A tyrosine on a helix, close to a tryptophan and two glutamates, marks the site that a nanobody is modelled to occupy on a PadR-like family transcriptional regulator from Actinomycetes. All structures and binding effects here are model predictions, and experiments might show otherwise.

Target sequence: MLLAVLEPGPLHGYAVIEALRQRSGGRFDLPTGTVYPALRALERAGHLSGDWSTVGGRKRRTYQLTGSGRRALAAERTEWRAYSSALDATLAEAT

Starting nanobody: DVQLQASGGGSVQAGGSLRLSCVASQNLDQFDVMGWYRQVPGSQRERVALIRDDRTDYAGSVEGRFTISRDNAKNSIYLQMNNLKPEDSAVYYCRAYGLAFYWGQGTQVTVSS

This is the structural model for those sequences.
Amino acid sequence: MLLAVLEPGPLHGYAVIEALRQRSGGRFDLPTGTVYPALRALERAGHLSGDWSTVGGRKRRTYQLTGSGRRALAAERTEWRAYSSALDATLAEAT
Amino acid sequence: DVQLQASGGGSVQAGGSLRLSCVASQNLDQFDVMGWYRQVPGSQRERVALIRDDRTDYAGSVEGRFTISRDNAKNSIYLQMNNLKPEDSAVYYCRAYGLAFYWGQGTQVTVSS
């Protein structure tokens, strides 16, 4: 999910949290204490890079996908699509 | 950073029961879907059970015998396996999908006839 929200372009940490919430329809309405460690883990894995910038006199860290991050996102999409299809088929049968 | 620790495997006679546990190192609210897979040597991992909120999905071969459940307070999911058969023998893996995709370490289940 994190890699997917960063695919369109770089985002700072709070914008990532908002994008997760919006794109998941509220499913991923998560606190900074949960999201920021996951961003740092993906950065350590080489899937993200982060840069400091100053906006309005405030420093913030902006994250973007690396080439490794884009490849990981493609693999995640394949598996996620298969997984969602299984659960969606179950829901369709119940309705 | 996120770790999934599976346990509860072992040896049991056919018709017996086991309960597998998978403990996450972090709060489960970062996961949308969690589940159990199994693998017999020389084969691909196969889906056993999935859980998303109060919704579950089972492979046909285990439906009615296995139950997946979730305990957010313990950061855990479980697989209750009843009426075990020799063909249920495999290494069982937990998996989580959310902010990213994660696998747990496997736990061996062996069912003797």

Numbering is sequential along each chain and follows no antibody scheme. All changes are in the nanobody, and each design is compared with the baseline, the best design up to that point.

V33I lengthens a CDR1 valine that lies against the target's W80 and Y83. Predicted affinity after V33I is essentially unchanged. The isoleucine also reaches target L87, while the nanobody's D57 loses its hydrogen bond to target T90. The extra methylene brings no evident benefit, and valine stays.

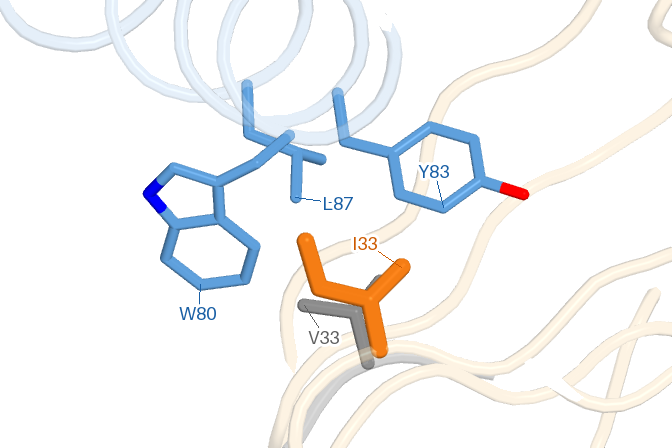
V33I is shown with target W80, Y83 and L87, with the old side chain in gray, the new one in orange and target residues in blue. Throughout, dashed lines are the polar contacts of just the one model drawn; some don't hold up in repeat predictions, and the text doesn't count them.

R55I replaces a CDR2 arginine that rests on target L91. Predicted binding is on par with the baseline. The model cannot place this variant reliably, so its contacts offer no explanation, and the change is not kept.

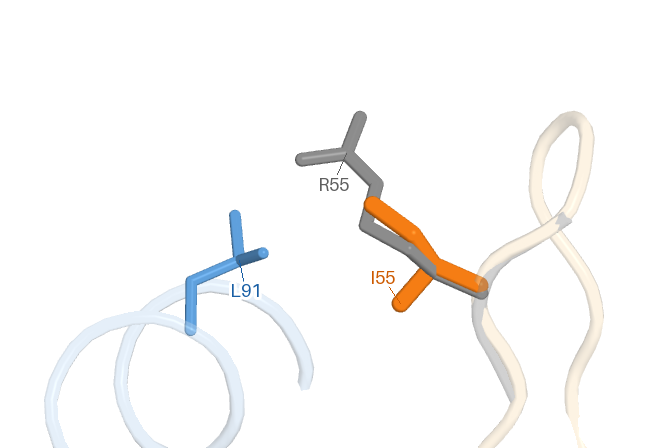
R55I is overlaid on the earlier design's pose, beside target L91.

D29V+G35E+G98L alters CDR1 and CDR3. D29 grazes target F28 and L30, G35 has no consistent target contact, and G98 grazes target M1 and F28. The result is predicted to be a looser binder than the baseline, and its pose is uncertain. Adding side chains to two glycines may crowd or distort the loops, but no single change can be blamed. All three are dropped.

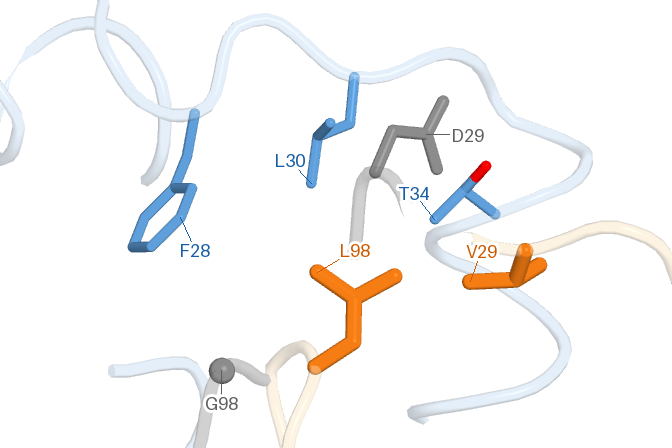
G98L and D29V are shown with target F28, L30 and T34.

D29I alone replaces the aspartate that skims target F28 and L30. The change does not appreciably alter the predicted association. The isoleucine finds no lasting contact. Elsewhere, the nanobody's Y97 gains a hydrogen bond to the backbone of target M1 and its L99 reaches target T34, while the D57 bond to target T90 is lost. The aspartate's charge appears dispensable, but the baseline stands.

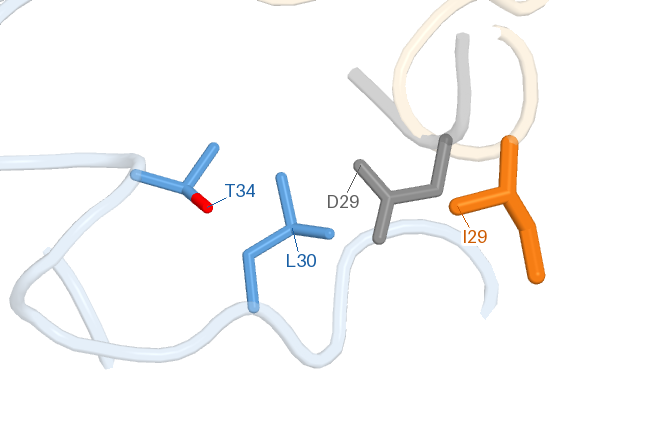
D29I is shown with target L30 and T34.

Q30L exchanges a CDR1 glutamine that sits against target T34. With this change, the modelled association seems to hold. Leucine makes the same contact, and the nanobody's D57 again loses its bond to target T90. This contact apparently accepts either a polar or a nonpolar side chain, and glutamine stays.

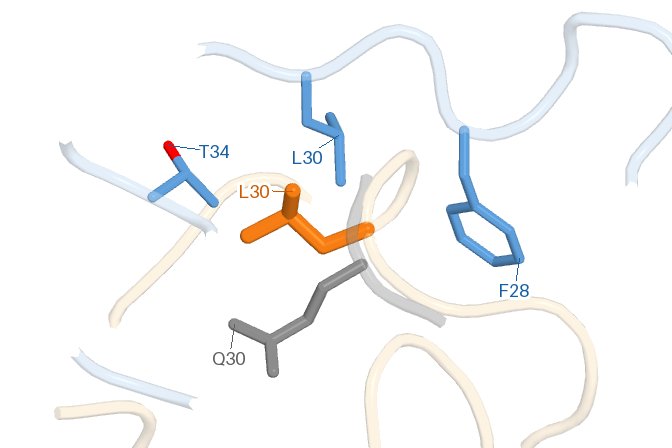
Q30L is shown with target F28, L30 and T34.

A100R enlarges a CDR3 alanine that only brushes target M1 and E76. Predicted affinity improves. The arginine lies against target A38 and L42, and the neighboring nanobody residue L99 gains contact with target T34. No salt bridge appears, so the benefit probably comes from the long aliphatic part of the side chain covering helical surface that alanine cannot reach. A100R enters the baseline.

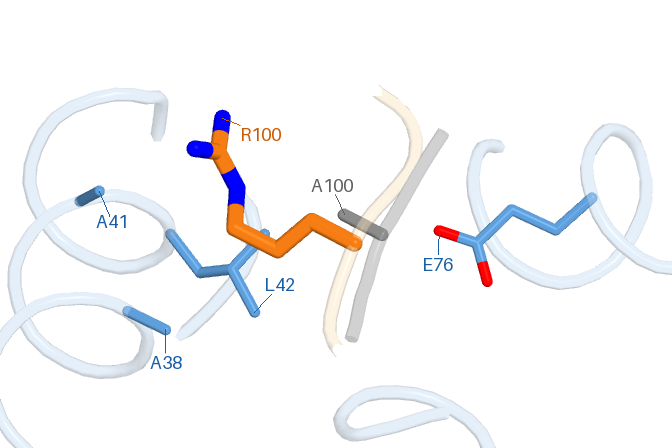
A100R is shown with target A38, A41, L42 and E76.

Y102A removes a CDR3 ring that has only marginal contact with target A38. Computed binding is worse than that of the baseline. The alanine makes no stable contact, and two other nanobody residues lose theirs: Q30 with target T34 and L99 with target A38. The tyrosine may support the loops that do the binding, and it is retained.

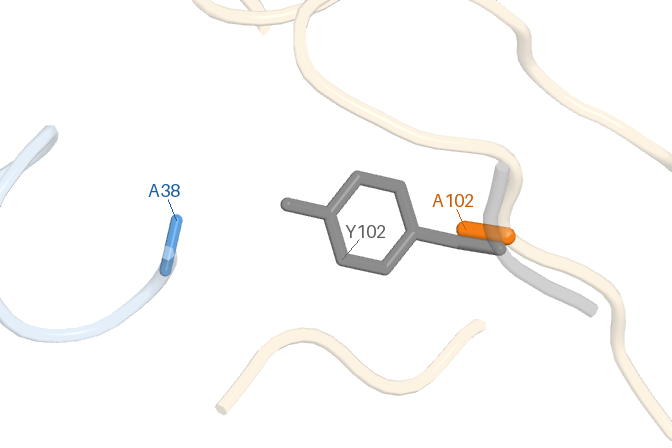
Y102A is shown with target A38.

V33A shortens the valine, which in the current baseline touches target W80, Y83 and L87. The resulting nanobody is predicted to be a far tighter binder. Alanine touches only Y83, and the surrounding CDR1 contacts reorganize. The nanobody's D29 and F31 gain backbone hydrogen bonds to target R27. Its D32 gives up a salt bridge to R27 and contact with W80, and replaces the nanobody's Y37 as hydrogen-bond partner of Y83. A smaller side chain probably lets the loop settle into a better fit, which isoleucine did not allow. V33A is carried forward.

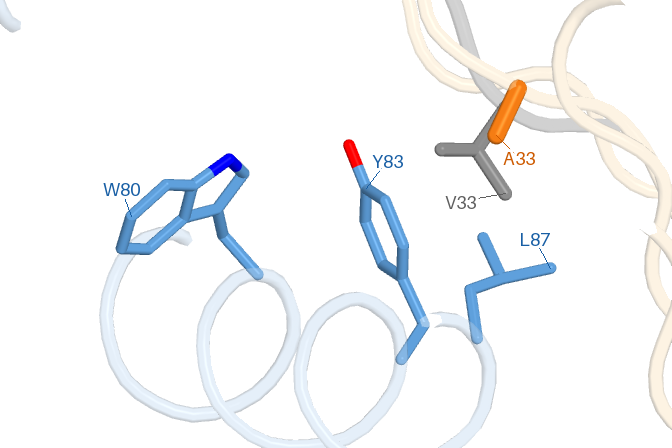
V33A is shown with target W80, Y83 and L87.

G98W replaces a CDR3 glycine that now forms a backbone-to-backbone hydrogen bond with target M1. The change greatly weakens the predicted association, and no dependable pose emerges. Such close backbone pairing probably leaves little room for a side chain, which also fits the earlier design containing G98L. Glycine stays.

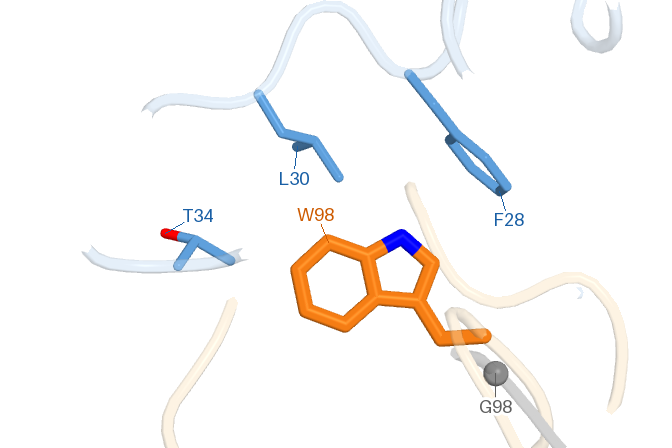
G98W is shown with target F28, L30 and T34.

F31H changes a CDR1 residue that meets target R27 through a backbone hydrogen bond. The modelled association seems to deteriorate sharply, and the variant has no well-defined pose. Histidine could form the same backbone bond, so that contact does not explain the loss. The more hydrophobic phenylalanine ring may hold the loop in shape, and it is kept.

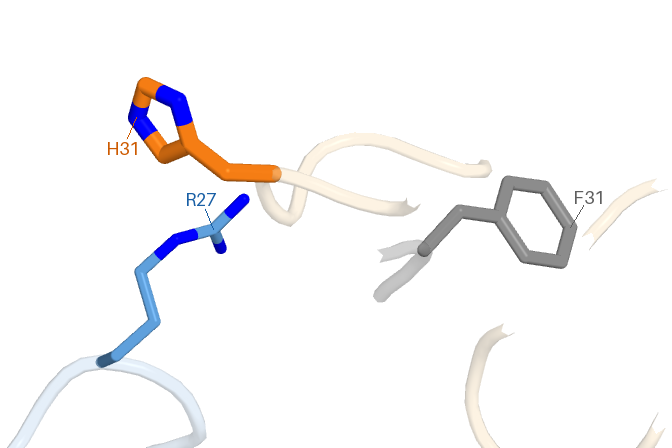
F31H is superimposed on the earlier design's pose, beside target R27.

D57E extends a CDR2 aspartate that touches target A86 and hydrogen-bonds to T90. Predicted affinity is about the same. Glutamate contacts target A86 and L87 but lacks the hydrogen bond. That bond has also disappeared in other neutral designs, which suggests that it contributes little. The baseline keeps aspartate.

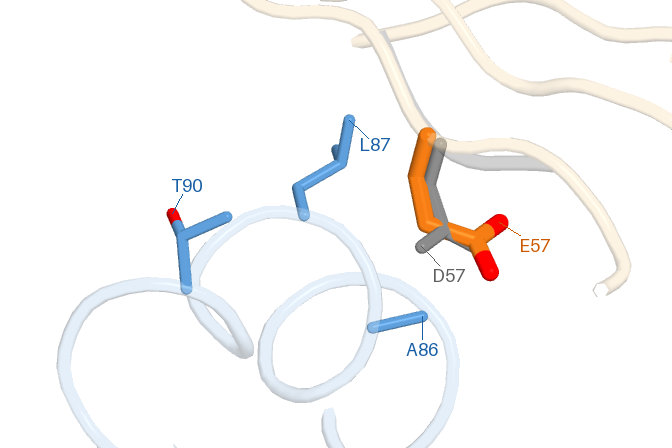
D57E is shown with target A86, L87 and T90.

Y97D replaces a CDR3 tyrosine that lies against target E79 and Y83 and hydrogen-bonds to E79. Predicted binding is far worse than that of the baseline, and the model finds no convincing placement. Aspartate removes the aromatic surface and would put a negative charge near the target's glutamate, and both effects plausibly contribute. Tyrosine stays.

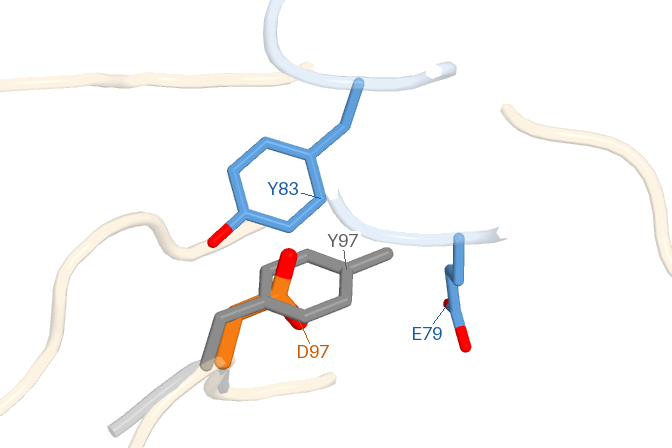
Y97D is laid over the earlier design's pose, beside target E79 and Y83.

D29S+D32L+R100I changes three contact residues. D29 has a backbone hydrogen bond to target R27, D32 bonds to target Y83, and R100 covers target A38, A41 and L42. The combination is predicted to be a much looser binder. Serine keeps the backbone bond, the leucine contacts target R27, F28 and W80 without bonding to Y83, and the isoleucine touches target L2 and L42.

The nanobody's A33 and Y97 also pick up contact with target W80. Meanwhile, Y97 leaves target Y83, the nanobody's L50 leaves target L87, and its R52 loses a hydrogen bond to target S84. The new hydrophobic contacts apparently fail to compensate for this shift, although the three changes cannot be separated. None is kept.

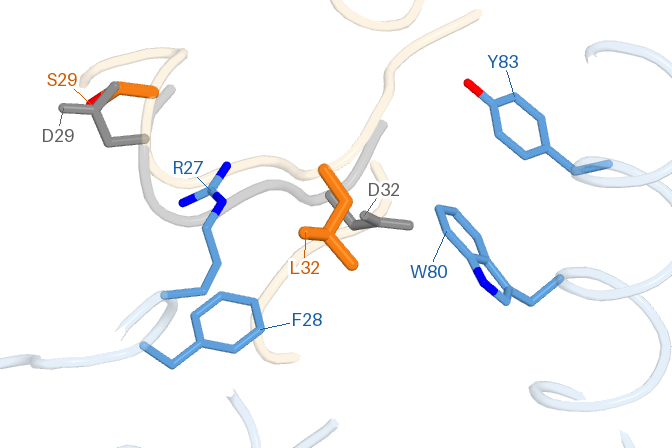
D32L and D29S are shown with target R27, F28, W80 and Y83.

D29Y+Q30N+R55K alters CDR1 and CDR2. D29 has its backbone bond to target R27, Q30 now rests on target L30, and R55 on target L91. Relative to the baseline, the combination strengthens the predicted association. Tyrosine keeps the backbone bond and also lies against R27, asparagine only skims target F28, L30 and T34, and lysine contacts target L87. An aromatic ring beside arginine is often favorable, but this design does not isolate that effect. All three changes enter the baseline.

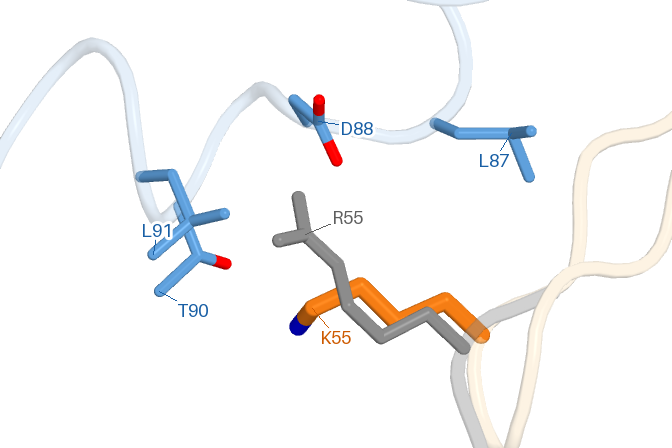
R55K is shown with target L87, D88, T90 and L91.

L50V+L99F+F101R changes three hydrophobic residues. L50 touches target Y83 and L87, and F101 lies against target E76 and E79. L99 pairs its backbone with target M1 and L2 and nestles among target L2, L20, L30, T34, V35 and A38. The modelled association seems to deteriorate severely, leaving no reliable pose. Phenylalanine may be too bulky for the leucine's pocket, though the other two changes could also be responsible. The combination is dropped.

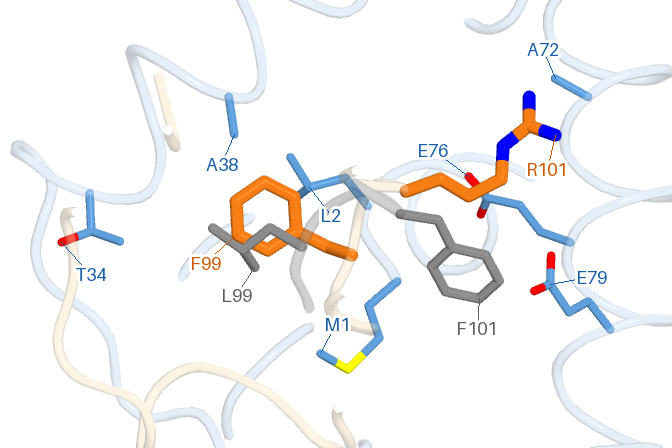
L99F and F101R are overlaid on the earlier design's pose, with target M1, L2, T34, A38, A72, E76 and E79.

A33W puts the largest side chain in place of the alanine that touches target Y83. Predicted affinity is greatly reduced, and the pose cannot be resolved. With alanine well ahead of valine, and valine level with isoleucine, the likely cause is a lack of room beside Y83. Alanine stays.

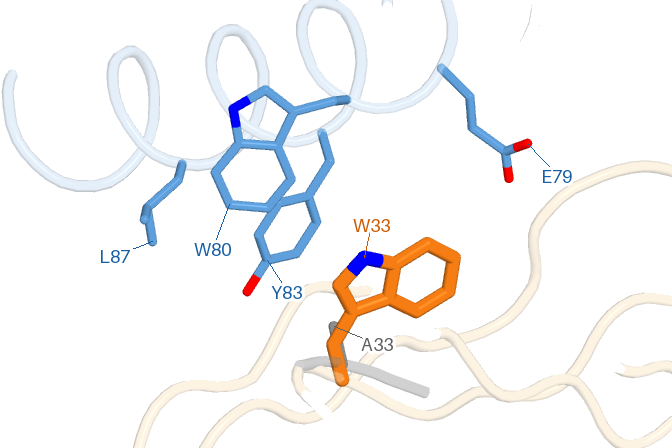
A33W is shown with target E79, W80, Y83 and L87.

The best design overall carries D29Y+Q30N+V33A+R55K+A100R. It is predicted to bind far better than the starting nanobody, and its interface is modelled with confidence.

Final nanobody: DVQLQASGGGSVQAGGSLRLSCVASQNLYNFDAMGWYRQVPGSQRERVALIRDDKTDYAGSVEGRFTISRDNAKNSIYLQMNNLKPEDSAVYYCRAYGLRFYWGQGTQVTVSS

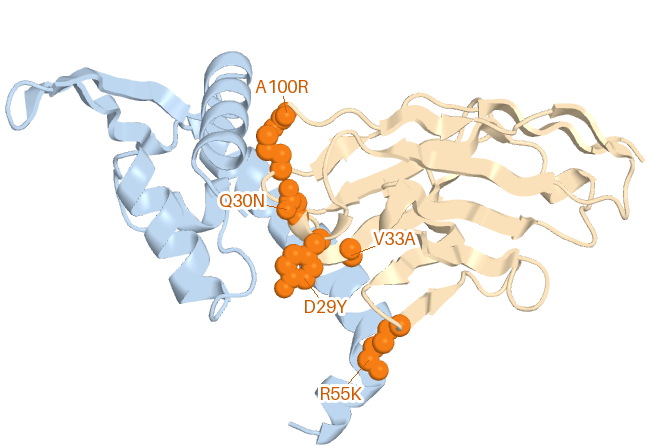
The whole final complex is shown with the target in pale blue, the nanobody in pale orange and the side chains that differ from the start as orange spheres.

For this target, the predictions favor a close fit around Y83, with a small residue at nanobody position 33, an aromatic Y97 that also bonds to target E79, and D32 as a hydrogen-bond partner. In CDR3, they favor glycine at 98 for backbone pairing with target M1, a long side chain such as arginine at 100 across target A38, A41 and L42, and retention of Y102. CDR1 meets target R27 through its backbone, with phenylalanine preferred over histidine at 31 and tyrosine at 29 in the best combination.

The nanobody's L99 fills the hydrophobic pocket, L50 covers target Y83 and L87, and F101 lies along target E76 and E79, although these three were changed only together. Its R52 and R95 form salt bridges with target D88 and E79, respectively, and were not varied. Positions 29, 30, 55 and 57 appear more tolerant. The predictions argue against bulk at 33 or 98, an acidic residue at 97, and trading the contacts around target Y83 for hydrophobic contact elsewhere.